The target was a START-like domain-containing protein from Bacteroidota, and the binder was a nanobody, numbered here sequentially along its chain.

Target sequence: MPQQMKQFELEYVLQASQKVIFDRLSNPSGLSEWFADDVNQKGKVYTFIWDGSEQQAELITKKDNRLIRFHWLDSEDEDSYFEFKIEIDALTNDLSLIITDFADEDEIEESIELWDTQIAELKHVLGI

Starting nanobody: EVQLVESGGGLVQAGGSLRLSCVASGIIVEDNYLAWYRQPPGNERDWVATIRLDTKGRADSVKGRFTVSRDNAKNTLYLQMNSLEPEDTATYYCWDRNSKIWGQGTLVTVSS

Predicted complex (target, then binder):
Amino acid sequence: MPQQMKQFELEYVLQASQKVIFDRLSNPSGLSEWFADDVNQKGKVYTFIWDGSEQQAELITKKDNRLIRFHWLDSEDEDSYFEFKIEIDALTNDLSLIITDFADEDEIEESIELWDTQIAELKHVLGI
Amino acid sequence: EVQLVESGGGLVQAGGSLRLSCVASGIIVEDNYLAWYRQPPGNERDWVATIRLDTKGRADSVKGRFTVSRDNAKNTLYLQMNSLEPEDTATYYCWDRNSKIWGQGTLVTVSS
């Protein structure tokens, strides 16, 4: 039986420029620095590699320097996606990375821990 | 021994606001993975929001309306609920992932 996945969002404040961050969110070489061991792109399909295992995602939407959204091709929930969005506070210039993802209710906490680990690696790569 | 005590629930009209509190003992709120869950009448318990270190997460259904926060000096977790809707009616629970302890809950009723 398919389970209804829950949509959630996370906010991370990052001390780096919008263009630097978006390159690491959108380009295969940038994503391979922190998100996966290797990333390849052919057309709209991204192949992410972890420990020799491949997972493919389709690029759904890309808005330069603002947003990129992917759908895992092997997902049982056809409406699910993961998304990176950049928001800049007009007053303070603080950059927020907003991550939207989907997970089963009982996996929400583990998903957040995984994102925390991934974002910690992004911060490490960027020196922030 | 971990204890979590929620408060701040009550009856409120749609469009109104409430702030829930969860006072913790036996753990340090700043160092722990804490979450708010809610159980609507006759339904299963749903995740609402989480705070862990510098990370805040929340369910899409409460995006833009609910904000989780903490006061480390008072060892207290908060849920600020704005623009309340009748479907937000539920018993709200505080939960600590490490100890797996739940609070006893606080009832929020939103009337139309």

The site combined a strand of the target, K6 to Y12, with an acidic helical face running from I108 to D116. The nanobody's CDR2 and adjoining framework lay along the strand, pairing backbone to backbone with target Q7, E9 and E11. Framework W47 rested on a hydrophobic patch formed by target F8, I108 and I112, while side chains from all three CDRs met the helix.

All structures and binding outcomes described here were computed rather than measured. Each step edited the current lead, initially the starting nanobody, and was compared with it.

## Step 1: K56L/R58K

In CDR2, K56 made a backbone hydrogen bond with target E11, and R58 made both a backbone bond and a salt bridge with target E9. For the K56L/R58K variant, the predicted strength of binding shrank sharply. The model could not place it reliably, and the old contacts offered little explanation, since leucine and lysine can both make the same backbone bonds.

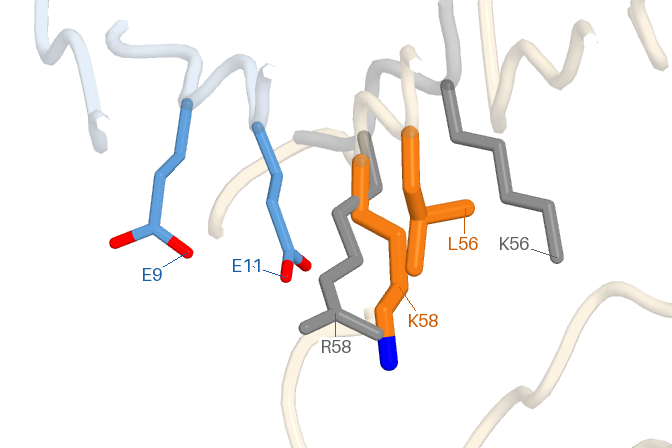
K56L/R58K near target E9 and E11, with old side chains in gray, new ones in orange and target residues in blue. These views use one predicted model apiece and draw its polar contacts as dashes; some don't hold up in repeat predictions, and the text doesn't count them.

## Step 2: Y33K/G57M

Y33 in CDR1 lay against target E109, I112 and E113, while G57 in CDR2 only grazed target E9 and L10. Y33K/G57M yielded a binder predicted to grip far less firmly than the current lead. No dependable binding geometry emerged. Lysine might seem suited to an acidic helix, but it lacks the ring's broad packing surface, and methionine may have crowded the strand.

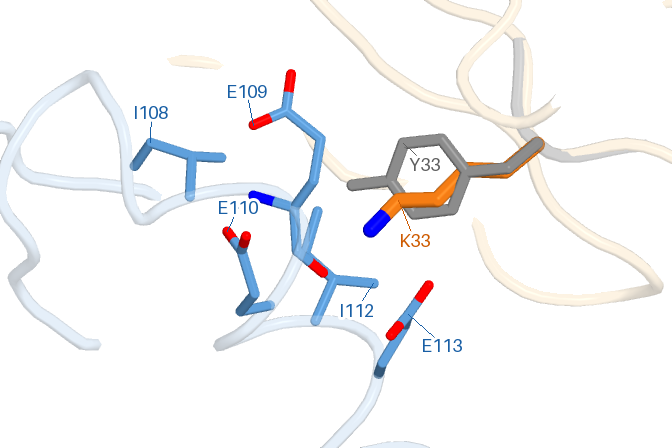
Y33K, overlaid on the earlier design's pose, near target E109, I112 and E113.

## Step 3: G57L/R97F

G57 sat at the edge of the target strand, and R97 in CDR3 formed a salt bridge with target E113. G57L/R97F was expected to weaken the complex greatly. Its placement was uncertain. Phenylalanine cannot pair with a carboxylate, and leucine needs much more room than glycine, so either edit could have been responsible.

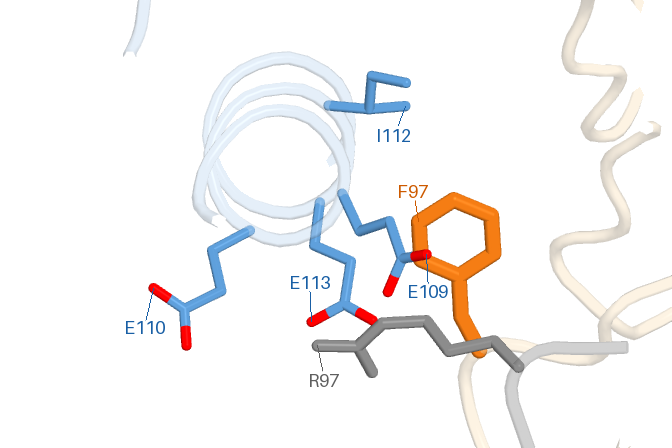
R97F near target E109, E110 and E113.

## Step 4: T50P/T55Y

In CDR2, T50 touched target I112, while T55 nestled against target Y12 and D116 and hydrogen-bonded to the latter. In brief, the prediction for T50P/T55Y was much worse. No convincing complex was modelled. Proline removes a backbone hydrogen bond donor and may have distorted the nanobody's strand, while tyrosine may have been too large for the threonine's niche.

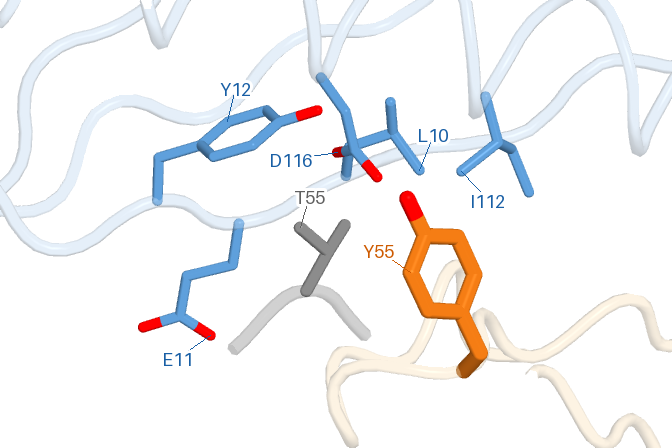
T55Y, overlaid on the earlier design's pose, near target Y12 and D116.

## Step 5: G57Y/R58K

G57 made only glancing contact with the target, beside R58 and its bonds to target E9. For G57Y/R58K, predicted binding strength fell steeply, and the model settled on no clear orientation. Lysine preserved the positive charge, whereas tyrosine put a large ring where there had been no side chain. Crowding at position 57 was a plausible, though untested, cause.

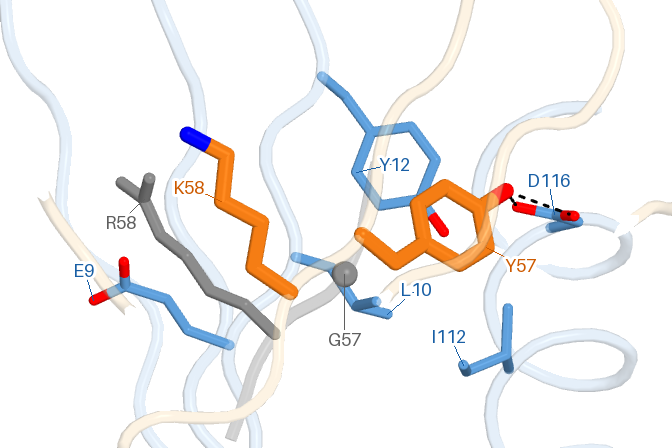
G57Y/R58K near target E9, L10, Y12 and I112.

## Step 6: R52Y/R58A

These CDR2 arginines formed salt bridges, R52 with target D116 and R58 with target E9. R52Y/R58A gave a binder expected to hold the target much less firmly than the current lead. Its contacts could not be assigned with confidence. Removing two positive charges at once may have reduced attraction to the acidic site, and the tyrosine ring may have fitted poorly.

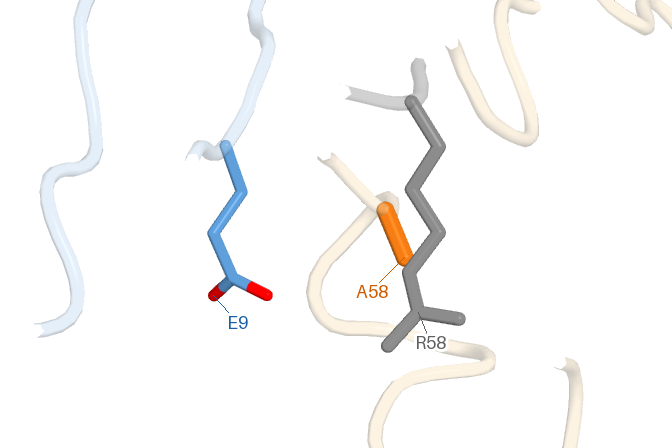
R58A near target E9.

## Step 7: K56V/A59S

K56 paired through its backbone with target E11, and A59, also in CDR2, brushed target Q7 and F8. K56V/A59S was expected to weaken the complex, though less severely than the preceding edits. It too lacked a reliable pose. Branching at valine or added polarity at serine might have disturbed the strand pairing, but the contacts did not settle the matter.

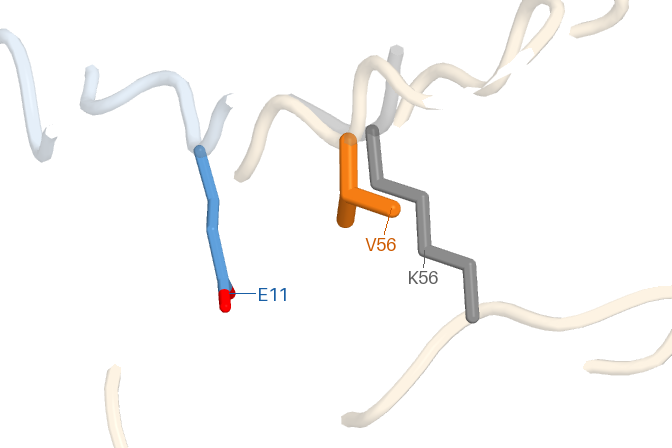
K56V near target E11.

## Step 8: Y33F/R58K

Y33 covered target E109, I112 and E113, and R58 bound target E9 through both backbone and side chain. Summed up, the prediction for Y33F/R58K was far better, and the variant became the current lead.

F33 kept the same packing without the hydroxyl, and K58 kept the backbone bond but lost the salt bridge. Elsewhere, binder W47 gained a backbone hydrogen bond to target K6, binder D54 formed a salt bridge with target K123, and binder W95 exchanged packing on target E109 for a hydrogen bond. These shifts suggested a better-seated interface, although neither edit could be credited alone. R58K had also appeared in two unfavorable pairs, so its effect evidently could not be read apart from its partner.

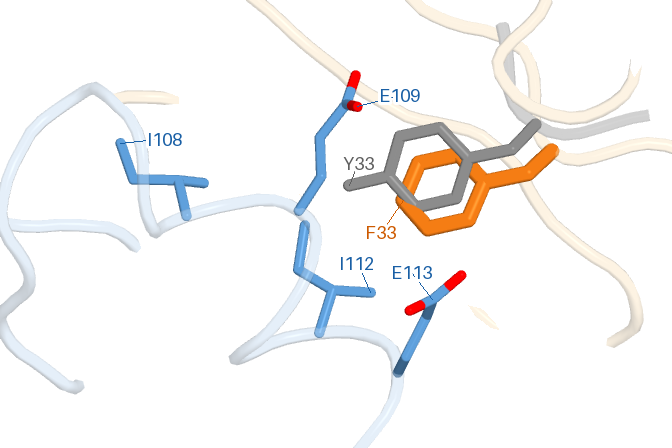
Y33F near target I108, E109, I112 and E113.

## Step 9: W95Q/R97I

In the current lead's CDR3, W95 hydrogen-bonded to target E109, and R97 lay against target E109 and E113, forming salt bridges with both. For W95Q/R97I, the computed strength of binding dropped greatly, with no trustworthy pose. Glutamine can donate a hydrogen bond but lacks tryptophan's bulk, and isoleucine offers the glutamates no charge. The pair probably loosened CDR3's hold on the helix.

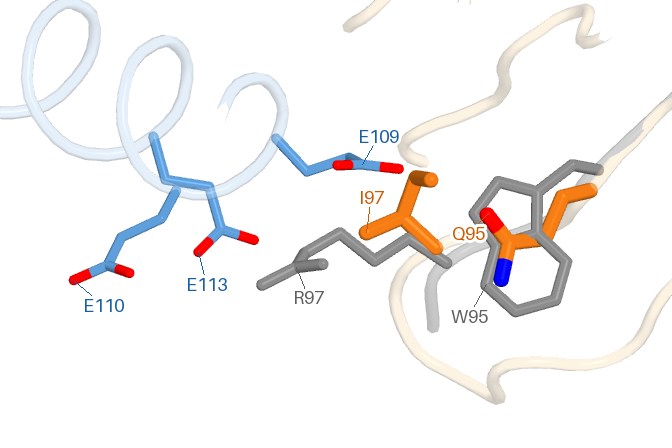
W95Q/R97I near target E109, E110 and E113.

## Step 10: G57A/R97G

G57 skimmed target E9 and L10, while R97 bridged target E109 and E113. G57A/R97G yielded a binder predicted to grip far less firmly than the current lead.

A57 reached target I112, but binder W47 lost its contact with that residue, suggesting that even a methyl group competed for space. G97 scarcely met target E109, and binder W95 reverted from hydrogen bonding to packing there. The missing salt bridges were a likely cost as well.

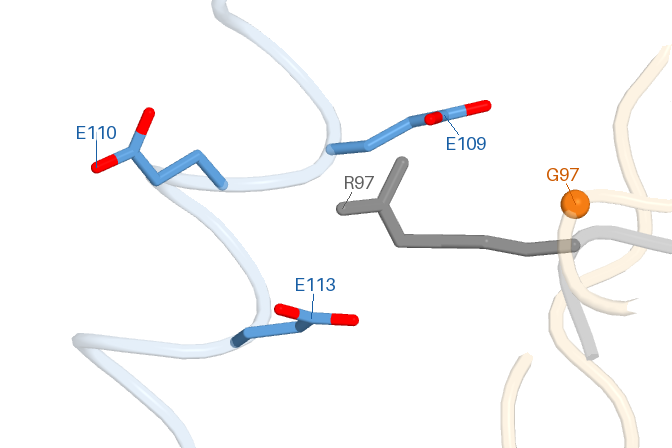
R97G near target E109, E110 and E113.

## Step 11: R52N/L53G

R52 formed a salt bridge with target D116, while its CDR2 neighbor L53 had no lasting target contact. R52N/L53G was expected to strengthen the complex and was carried forward in the current lead.

N52 hydrogen-bonded to target D116, G53 stayed clear of the target, and binder D54 lost its salt bridge with target K123. The contacts alone did not explain the gain. A compact amide may have suited the aspartate, or glycine may have eased the turn of the loop.

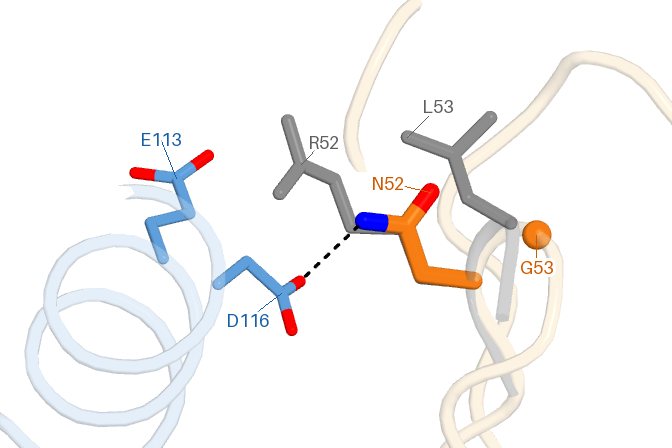
R52N/L53G near target E113 and D116.

## Step 12: N52H/R97G

N52 hydrogen-bonded to target D116, and R97 paired with target E109 and E113. Put briefly, the predicted result for N52H/R97G was much worse.

H52 preserved the bond to target D116, but G97 made almost no contact. Binder Y37 and W95 both lost their hydrogen bonds to target E109. New contacts with that glutamate, a salt bridge from binder K100 and packing by W95, did not compensate. As in step 10, losing the arginine seemed a likely cause.

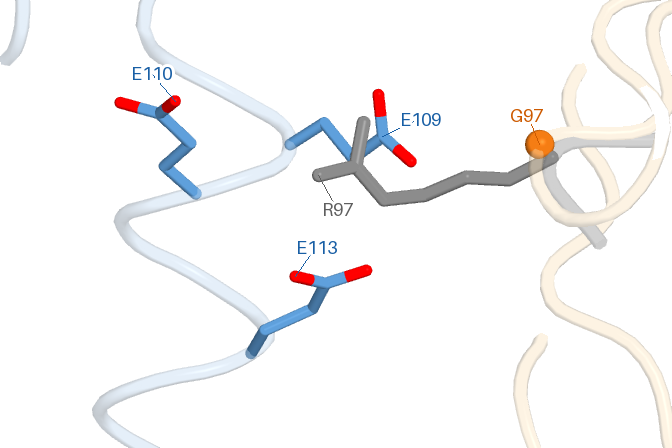
R97G near target E109, E110 and E113.

## Step 13: F33T/N52F

F33 spanned target E109, I112 and E113, and N52 bonded to target D116. For F33T/N52F, predicted binding strength declined sharply.

T33 gained a hydrogen bond to target E113 but no longer reached I112, while F52 lay against target E113 and D116 without hydrogen bonding. Binder T50, D54 and T55 found new contacts, yet K56 lost its backbone bond to target E11, and W95 and R97 lost their polar links to target E109. Moving the ring from position 33 to 52 apparently shifted the nanobody off several anchors.

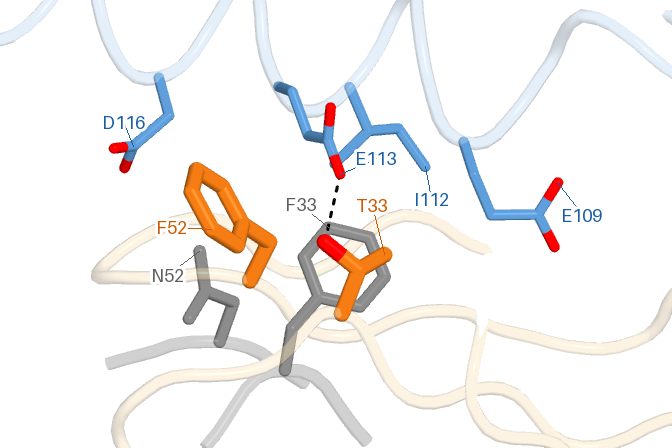
F33T/N52F near target E109, I112, E113 and D116.

## Step 14: K58Y/A59W

K58 paired with the backbone of target E9, and A59 lightly touched target K6, Q7 and F8. K58Y/A59W gave a binder expected to hold much less firmly than the current lead.

Y58 retained the backbone bond, and W59 leaned on target K6. Across the interface, however, binder W95 lost its hydrogen bond and R97 its salt bridge to target E109. Two large rings beside the strand may have tilted the nanobody, and the lost positive charge may also have mattered.

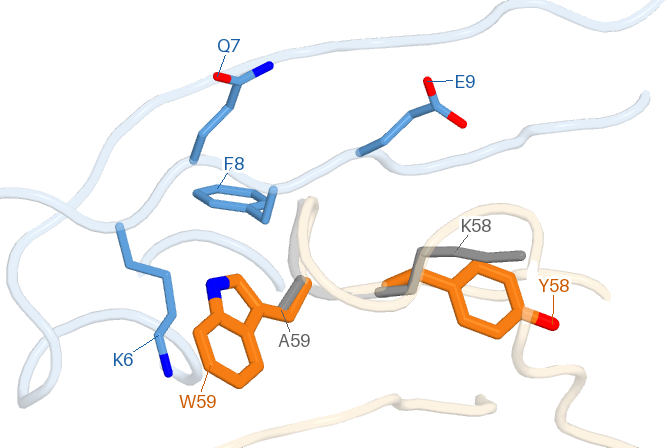
K58Y/A59W near target K6, Q7, F8 and E9.

## Step 15: V29I/K56L

V29 in CDR1 had no consistent target contact, and K56 made its backbone bond with target E11. V29I/K56L was expected to leave the complex about as strong as before, and the current lead was retained.

I29 remained away from the target, and L56 preserved the bond, as expected of an interaction made by the main chain. K56L was therefore tolerable in this setting, which cautioned against blaming it alone for step 1.

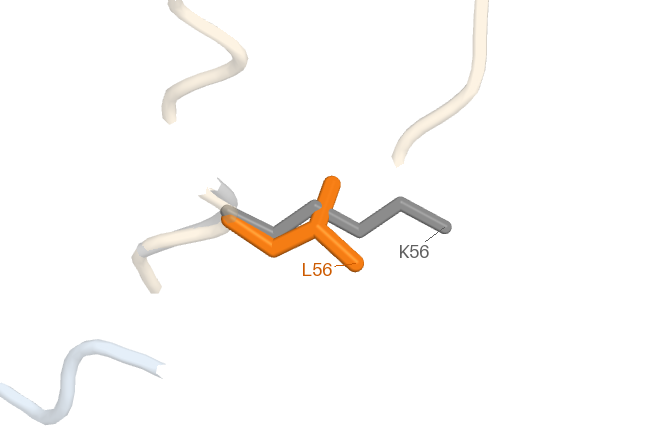
K56L, with no target residue close enough to be drawn.

## Step 16: A35V/N52F

A35 in CDR1 only just reached target E109, and N52 hydrogen-bonded to target D116. In short, the prediction for A35V/N52F was far worse.

V35 added no real contact, and F52 merely grazed target D116. Binder T50 came away from target I112, T55 stopped packing on target D116, and W95 traded its hydrogen bond to target E109 for packing. As in step 13, phenylalanine seemed a poor partner for the aspartate, although valine could have contributed.

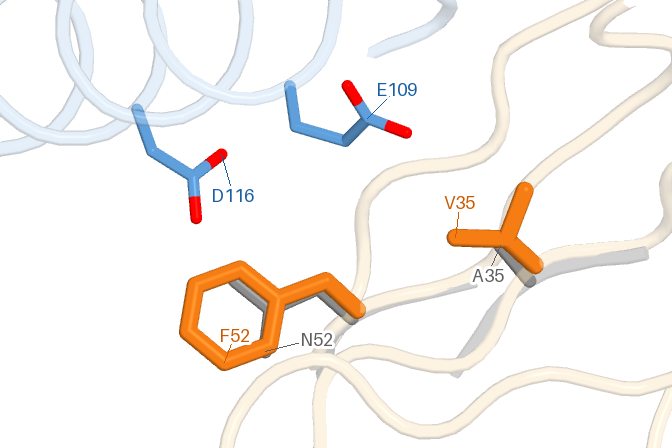
A35V/N52F near target E109 and D116.

## What the predictions favored

The best design overall came from step 11 and carried Y33F/R52N/L53G/R58K. It had a confidently modelled interface and was predicted to bind far better than the starting nanobody.

Final nanobody: EVQLVESGGGLVQAGGSLRLSCVASGIIVEDNFLAWYRQPPGNERDWVATINGDTKGKADSVKGRFTVSRDNAKNTLYLQMNSLEPEDTATYYCWDRNSKIWGQGTLVTVSS

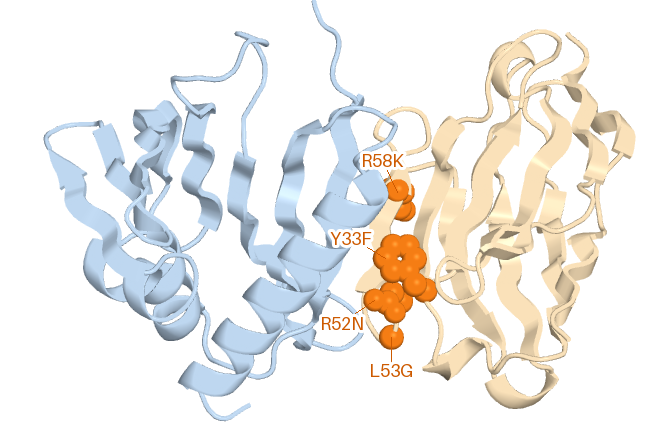
The final complex, with the target in pale blue, the binder in pale orange and side chains that differ from the start as orange spheres.

Along the target strand, the predictions favored backbone pairing from binder positions 56, 58 and 60, with room for lysine or leucine at 56 and lysine at 58. On the hydrophobic patch, they favored an aromatic ring at binder position 33 over target I112, alongside the unchanged W47 and T50. On the acidic helix, they favored R97 bridging target E109 and E113, supported by hydrogen bonds from binder Y37 and W95, and small polar side chains, N52 and T55, facing target D116.

The changes to avoid, bearing in mind that all were tested in pairs, were replacing R97, removing the ring at 33, adding any side chain at G57, and placing large aromatic residues at 52, 55, 58 or 59. More salt bridges were not always better in these models: both improvements gave one up at an edited position while preserving the strand pairing and the hold on the helix.